# Designing a nanobody against a DUF1871 protein

The starting design is a 116-residue nanobody that rests all three of its CDR loops on a DUF1871 domain-containing protein from Pseudomonadota.

Target: MEENIKLIESLYKRISVILLNEWDPIGVQDFPEAFDEYDSYVAPLYKMLIDKKPLLDIFEYLVWAESEHMGLSTVDRQHTHLVAQKLKDLSG

Starting binder: QLQLVESGGGLVQAGGSMRLSCAASGTISNYIMGWHRQAPGKQRELVAKIAIRLTDYDDSVKGRFTISRDNTKNTVYLQMNSLKVEDTAVYYCAAKSGRGKHYDYWGQGTQVTVSS

A model of the two together, with the target as the first chain:
């Protein structure tokens, strides 16, 4: 039980780090008071990973988050695909 | 290739207000837009920056300056209130991509002079 909690917390943290350091489509790293801006995406991504969703699902979720949720006019799909792959790789 | 053109600078008395505009040649929603200033003999310093929904300010201007954007006009504004003589500088509009490390696009600058 304690080991499973640590695994969950570790995966949540690893997702959060990738979102802030690798994904970061709006430049949150430049706004230290807003480092939690991507926290709302962590739980949905965690669920996709534990449910073994394919790379395409993760990729499309990130594209949706950039274009529809954040409202960005363009999406760097090549970069977002690389981020989706990094996230997918967390599920082993 | 993004081009930036500042306007709105001039002479103003201390305590007064001034609004700067920065017109962009293309869509700015994906950029962090910044206002920088350079006083004579000093290094250029960031004054305010705006991402699509986030703002940040240098401590010297907090509460006095407001950065805003109108994405439909591809324009960024700097409203400067309670101006002080030490705000005298050339003000530059700049843009960088959200993941960029440097501001890659710069305007020509507009002079703001605050008289006592």

Numbering is sequential along each chain, not an antibody scheme. Every structure and outcome here is a computed prediction, untested in the laboratory.

In CDR1, binder Ser29 and Asn30 hydrogen-bond to the target loop around Ser73. Binder Ile32, Lys49, Ala51, Leu54 and Asp56 surround target Phe31. Binder Arg53 and Lys96 form salt bridges with target Glu37 and Asp30, respectively, while Arg99 in CDR3 reaches target Trp23 and His79.

Each round changes the baseline, the best design so far, and only beneficial rounds carry forward.

## Round 1: A51F/R99T

What does enlarging binder Ala51 while shortening Arg99 do?

Result: The pair is predicted to be strongly deleterious. Ala51 sits against target Phe31, and Arg99 hydrogen-bonds to target His79 and the Trp23 backbone. The variant cannot be placed reliably, so crowding and lost hydrogen bonds are only possible explanations.

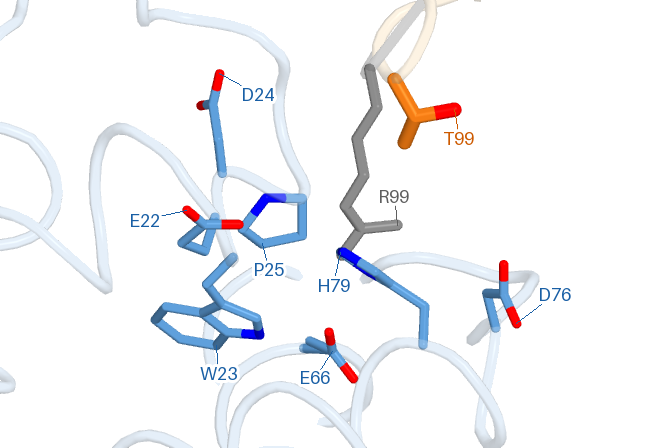
R99T near target Trp23 and His79, with the old side chain gray, the new one orange and target residues blue. These views use one predicted model apiece and draw its polar contacts as dashes; a bond that most other predictions lack is treated as absent in the text.

## Round 2: G98P

How does proline fare in place of CDR3's Gly98?

Result: It is predicted to be beneficial and joins the baseline. Glycine only grazes target Asp24 through Gly27, whereas proline nestles against Pro25 and Ile26. Its nonpolar ring may also stiffen the loop, apparently outweighing binder Ser29's lost hydrogen bond to the target Ser73 backbone.

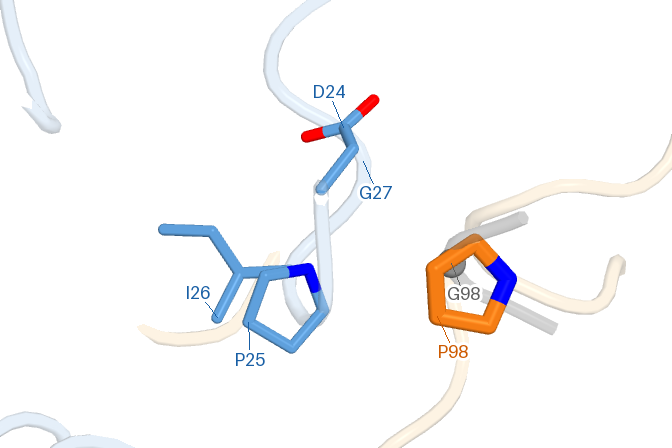
G98P beside target Pro25 and Ile26.

## Round 3: I52L/T55R

What follows from leucine at 52 and arginine at 55 in CDR2?

Result: The predicted effect is neutral. Leu52 keeps target Ile26 and Leu72 and trades Gly71 for Met70, while binder Leu54 loses target Val28. Position 55 hardly reaches target Phe31 with either side chain.

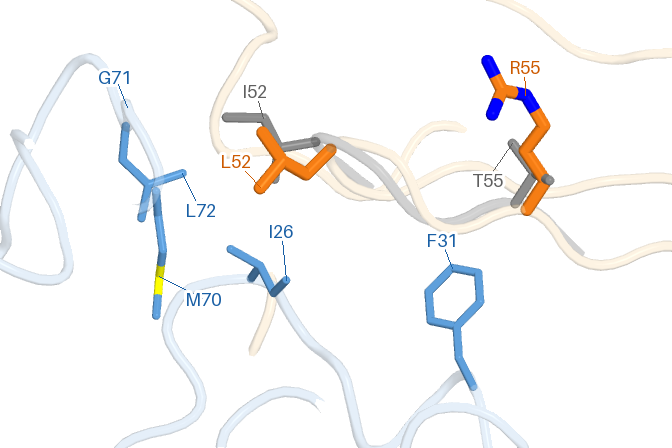
I52L/T55R with target Ile26, Phe31, Met70 and Leu72.

## Round 4: L54H/P98L

How does the binder respond to histidine at 54 and leucine at 98?

Result: Together they are predicted to be deleterious. The more polar His54 still meets target Val28, Phe31 and Ala34, but Leu98 only skims the patch proline covers. Binder Ser29 and Asn30 lose hydrogen bonds to target Ser73, although Arg53 gains one to the target Met70 backbone. Either change could be responsible.

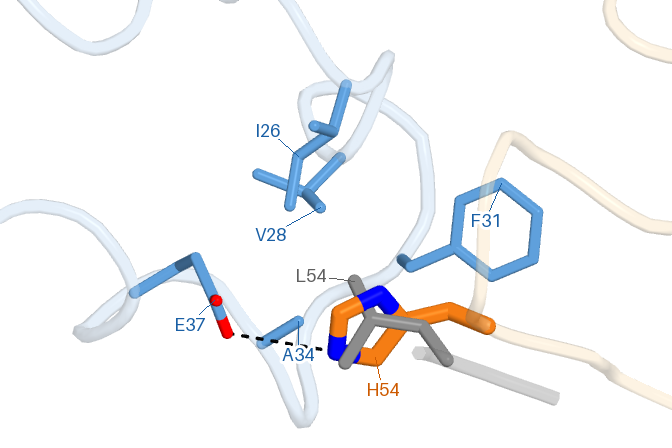
L54H among target Val28, Phe31 and Ala34.

## Round 5: S29G/P98D

What if binder Ser29 becomes glycine and Pro98 aspartate?

Result: A strongly deleterious effect is predicted, with no dependable binding arrangement. Glycine lacks the hydroxyl available to target Ser73, and aspartate would put charge beside nonpolar target Pro25 and Ile26. Both may contribute.

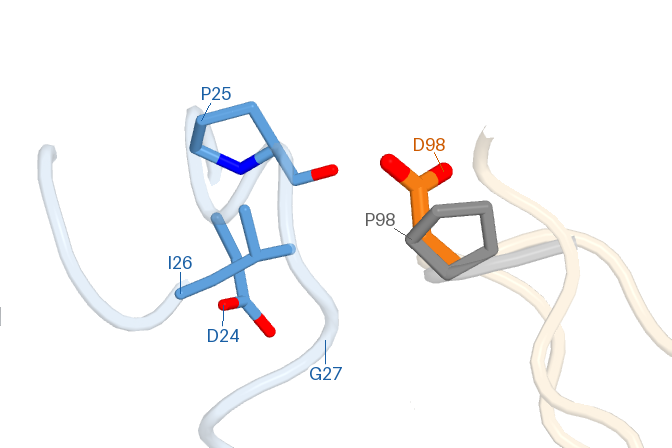
P98D near target Asp24, Pro25 and Ile26.

## Round 6: S29I/D56L

What comes of making binder positions 29 and 56 hydrophobic?

Result: The combination is predicted to be beneficial, and both changes carry forward. Ile29 replaces a hydrogen bond to target Ser73 with packing. Leu56 keeps contact with target Phe31, whose ring plausibly prefers a nonpolar neighbour, and binder Lys49 gains a salt bridge to target Asp30. The credit cannot be divided.

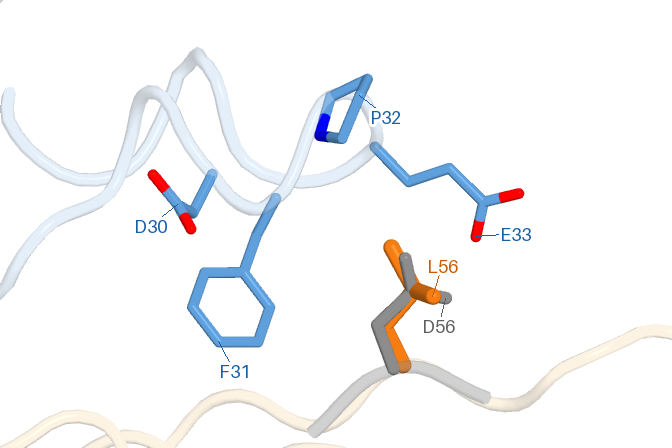
D56L beside target Asp30 and Phe31.

## Round 7: I29M/N30W

How do methionine and tryptophan perform in CDR1?

Result: They are predicted to be strongly deleterious. Trp30 lies against the target loop but lacks Asn30's hydrogen bonds to Ser73 and Thr74, a likely cost. Met29 makes only glancing contact, and binder Ile52 and Pro98 also lose some packing.

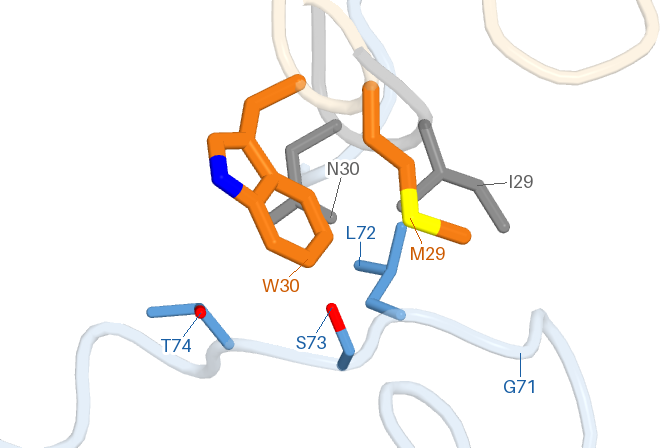
I29M/N30W along target Gly71 through Thr74.

## Round 8: A51L/R53Y

What happens with leucine at binder position 51 and tyrosine at 53?

Result: The prediction is strongly deleterious, and no convincing complex emerges. Tyrosine cannot reproduce Arg53's salt bridge to target Glu37, and leucine may not fit where alanine meets target Phe31.

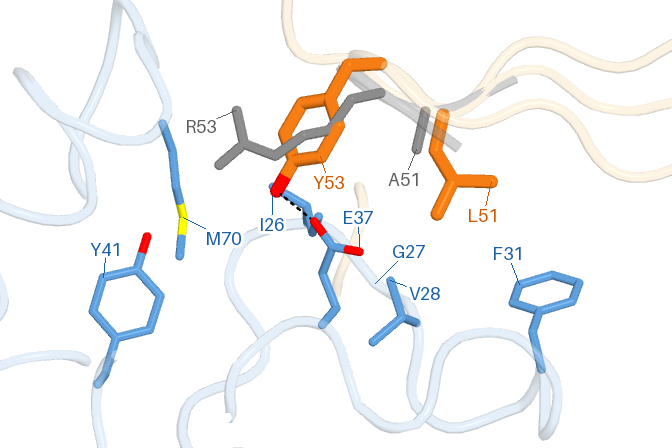
A51L/R53Y with target Phe31, Glu37 and Met70.

## Round 9: R53K/R99Y

What is the effect of exchanging these binder arginines for lysine and tyrosine?

Result: The exchange is predicted to be strongly deleterious, leaving the binder's placement uncertain. Lysine keeps the charge but may reach target Glu37 and Met70 less well, while tyrosine may miss Arg99's hydrogen bond to the target Trp23 backbone.

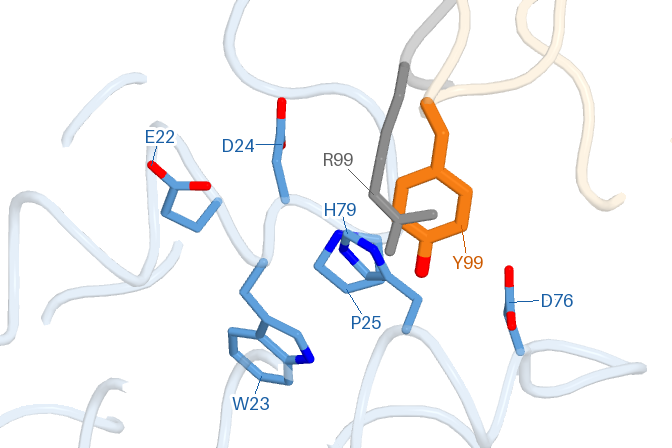
R99Y near target Trp23 and His79.

## Round 10: L54F

How does an aromatic ring compare with binder Leu54?

Result: Phenylalanine is predicted to be deleterious. It keeps target Val28, Phe31 and Ala34 and adds Ile26 and Glu37, so lost contacts do not explain the outcome. Touching more residues need not mean fitting better.

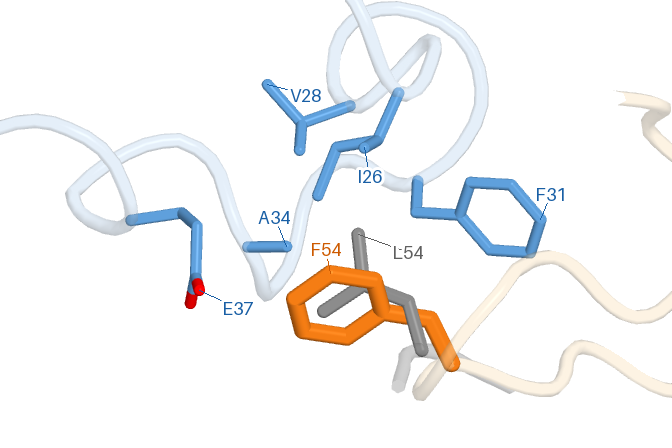
L54F among target Ile26, Phe31, Ala34 and Glu37.

## Round 11: K49E/P98N

What does a charge reversal at binder position 49 do alongside asparagine at 98?

Result: This pairing is predicted to be strongly deleterious and yields no trustworthy structure. Glutamate would probably repel target Asp30, Lys49's salt-bridge partner, while asparagine gives up the ring that rests on target Pro25 and Ile26.

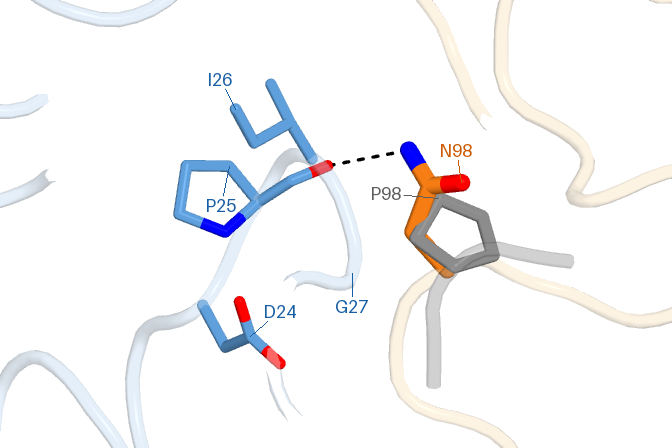
P98N beside target Pro25 and Ile26.

## Round 12: I29F/P98Y

What if binder positions 29 and 98 both become aromatic?

Result: The outcome is predicted to be strongly deleterious. Both rings touch more of the target, but binder Asn30 loses its contact with target Leu72 and its hydrogen bonds to the Ser73 and Thr74 backbone. The added bulk may push CDR1 out of position.

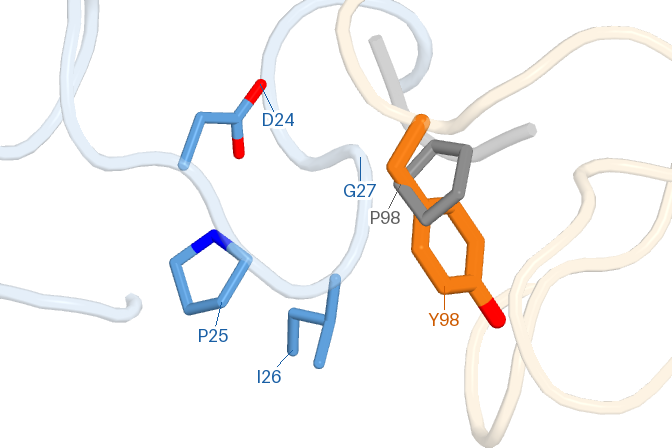
P98Y with target Pro25, Ile26 and Gly27.

## Round 13: H102Y

How does tyrosine compare with CDR3's His102?

Result: The change is predicted to be neutral. Neither side chain engages the target consistently, which probably explains the indifference.

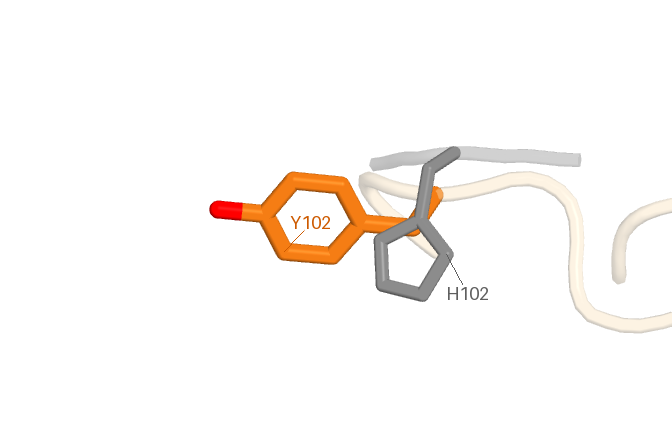
H102Y, with no target residue close enough to draw.

## Round 14: L54I

What does swapping binder Leu54 for its isomer do?

Result: A neutral effect is predicted, so leucine stays. Isoleucine, equally sized and nonpolar, meets the same target residues: Val28, Phe31 and Ala34.

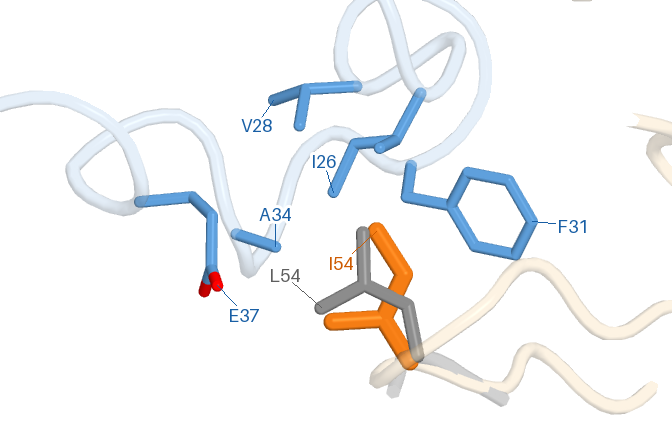
L54I among target Val28, Phe31 and Ala34.

## Round 15: A51W/L54I

How does that swap fare together with tryptophan at binder position 51?

Result: The pair is predicted to be strongly deleterious, with no reliable docking position. Because L54I alone is neutral, the loss points to A51W. Alanine's space against target Phe31 is probably too tight for tryptophan.

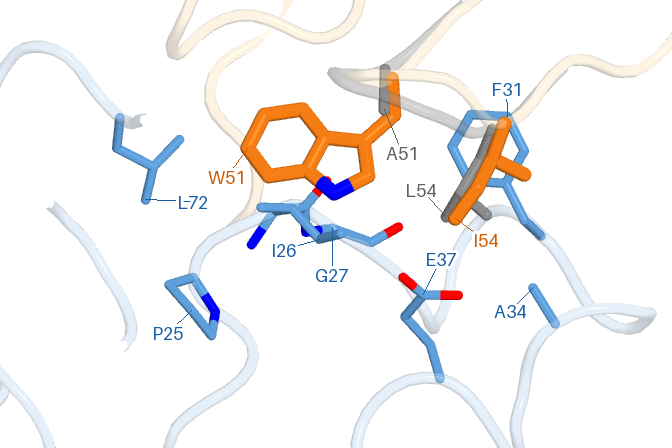
A51W/L54I laid onto the earlier design's pose, near target Ile26, Phe31 and Ala34.

## Round 16: N30D/I52L

What follows from aspartate at binder position 30 and leucine at 52?

Result: These changes are predicted to be beneficial, and both enter the baseline. Binder Asp30 keeps the hydrogen bonds to target Ser73 and Thr74, which its charge may strengthen, and shifts its packing from Leu72 to Ser73. Leu52 holds target Ile26 and exchanges Gly71 for Met70 and Leu72, while binder Leu54 loses target Val28. The neutral I52L/T55R round hints that aspartate matters, but does not isolate it.

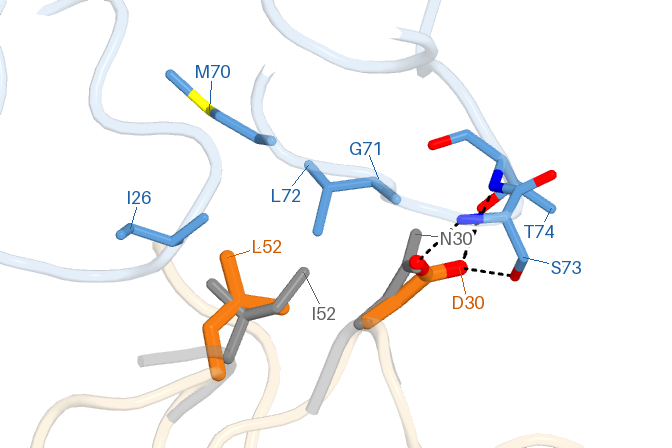
N30D/I52L with target Ile26 and Met70 through Thr74.

## Round 17: D30N/L54F

What if binder position 30 returns to asparagine while Leu54 becomes phenylalanine?

Result: The variant is predicted to be deleterious. Asn30 retains the hydrogen bonds but loses packing against target Ser73, and Phe54 again adds target Ile26 and Glu37. Since L54F alone is deleterious in round 10, the reversal's share is unclear.

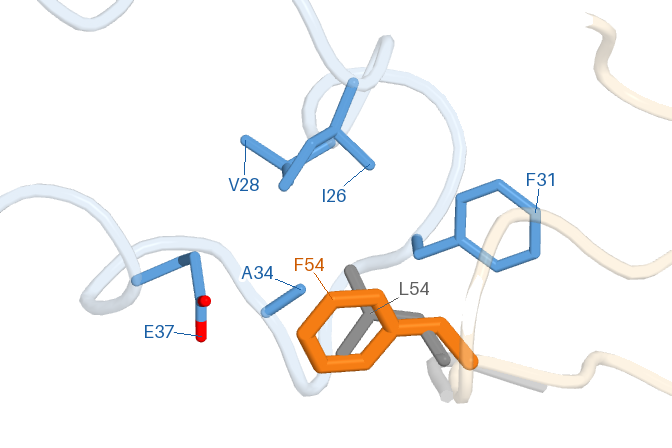
L54F near target Ile26, Phe31 and Glu37.

## The best design

The best design carries S29I/N30D/I52L/D56L/G98P. Together these changes are predicted to be strongly beneficial relative to the start, though confidence in the modelled interface is moderate.

Final binder: QLQLVESGGGLVQAGGSMRLSCAASGTIIDYIMGWHRQAPGKQRELVAKIALRLTLYDDSVKGRFTISRDNTKNTVYLQMNSLKVEDTAVYYCAAKSPRGKHYDYWGQGTQVTVSS

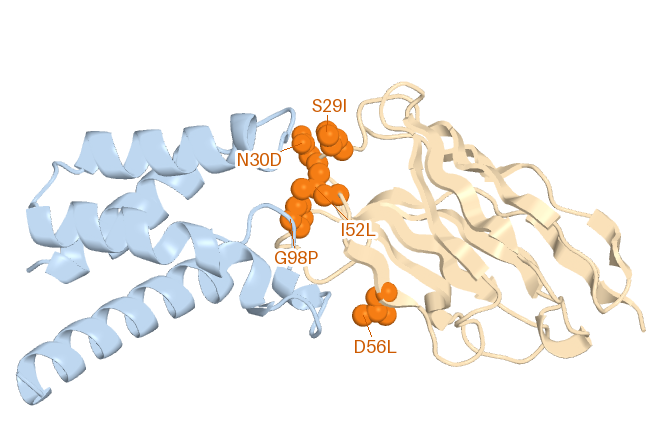
The final complex, with the target pale blue, the binder pale orange and side chains that differ from the start as orange spheres.

## What this target wants from a binder

The predictions favor nonpolar packing around target Phe31, supplied by binder Ile32, a small Ala51, leucine or isoleucine at 54, and Leu56. They also favor Pro98 against target Pro25 and Ile26, and an aliphatic residue at 52 beside Ile26. At the target's Ser73 and Thr74, they prefer a compact hydrogen-bond acceptor at binder position 30, aspartate in the best design, with Ile29 alongside.

Positive residues complete the favored interface: binder Lys49 and Lys96 for target Asp30, Arg53 for target Glu37, and Arg99 for target Trp23 and His79.

The clearest things to avoid are bulk at binder position 51 and phenylalanine at 54. The predictions also discourage tryptophan at 30 and replacing Lys49, Arg53, Pro98 or Arg99, though those losses all come from paired changes.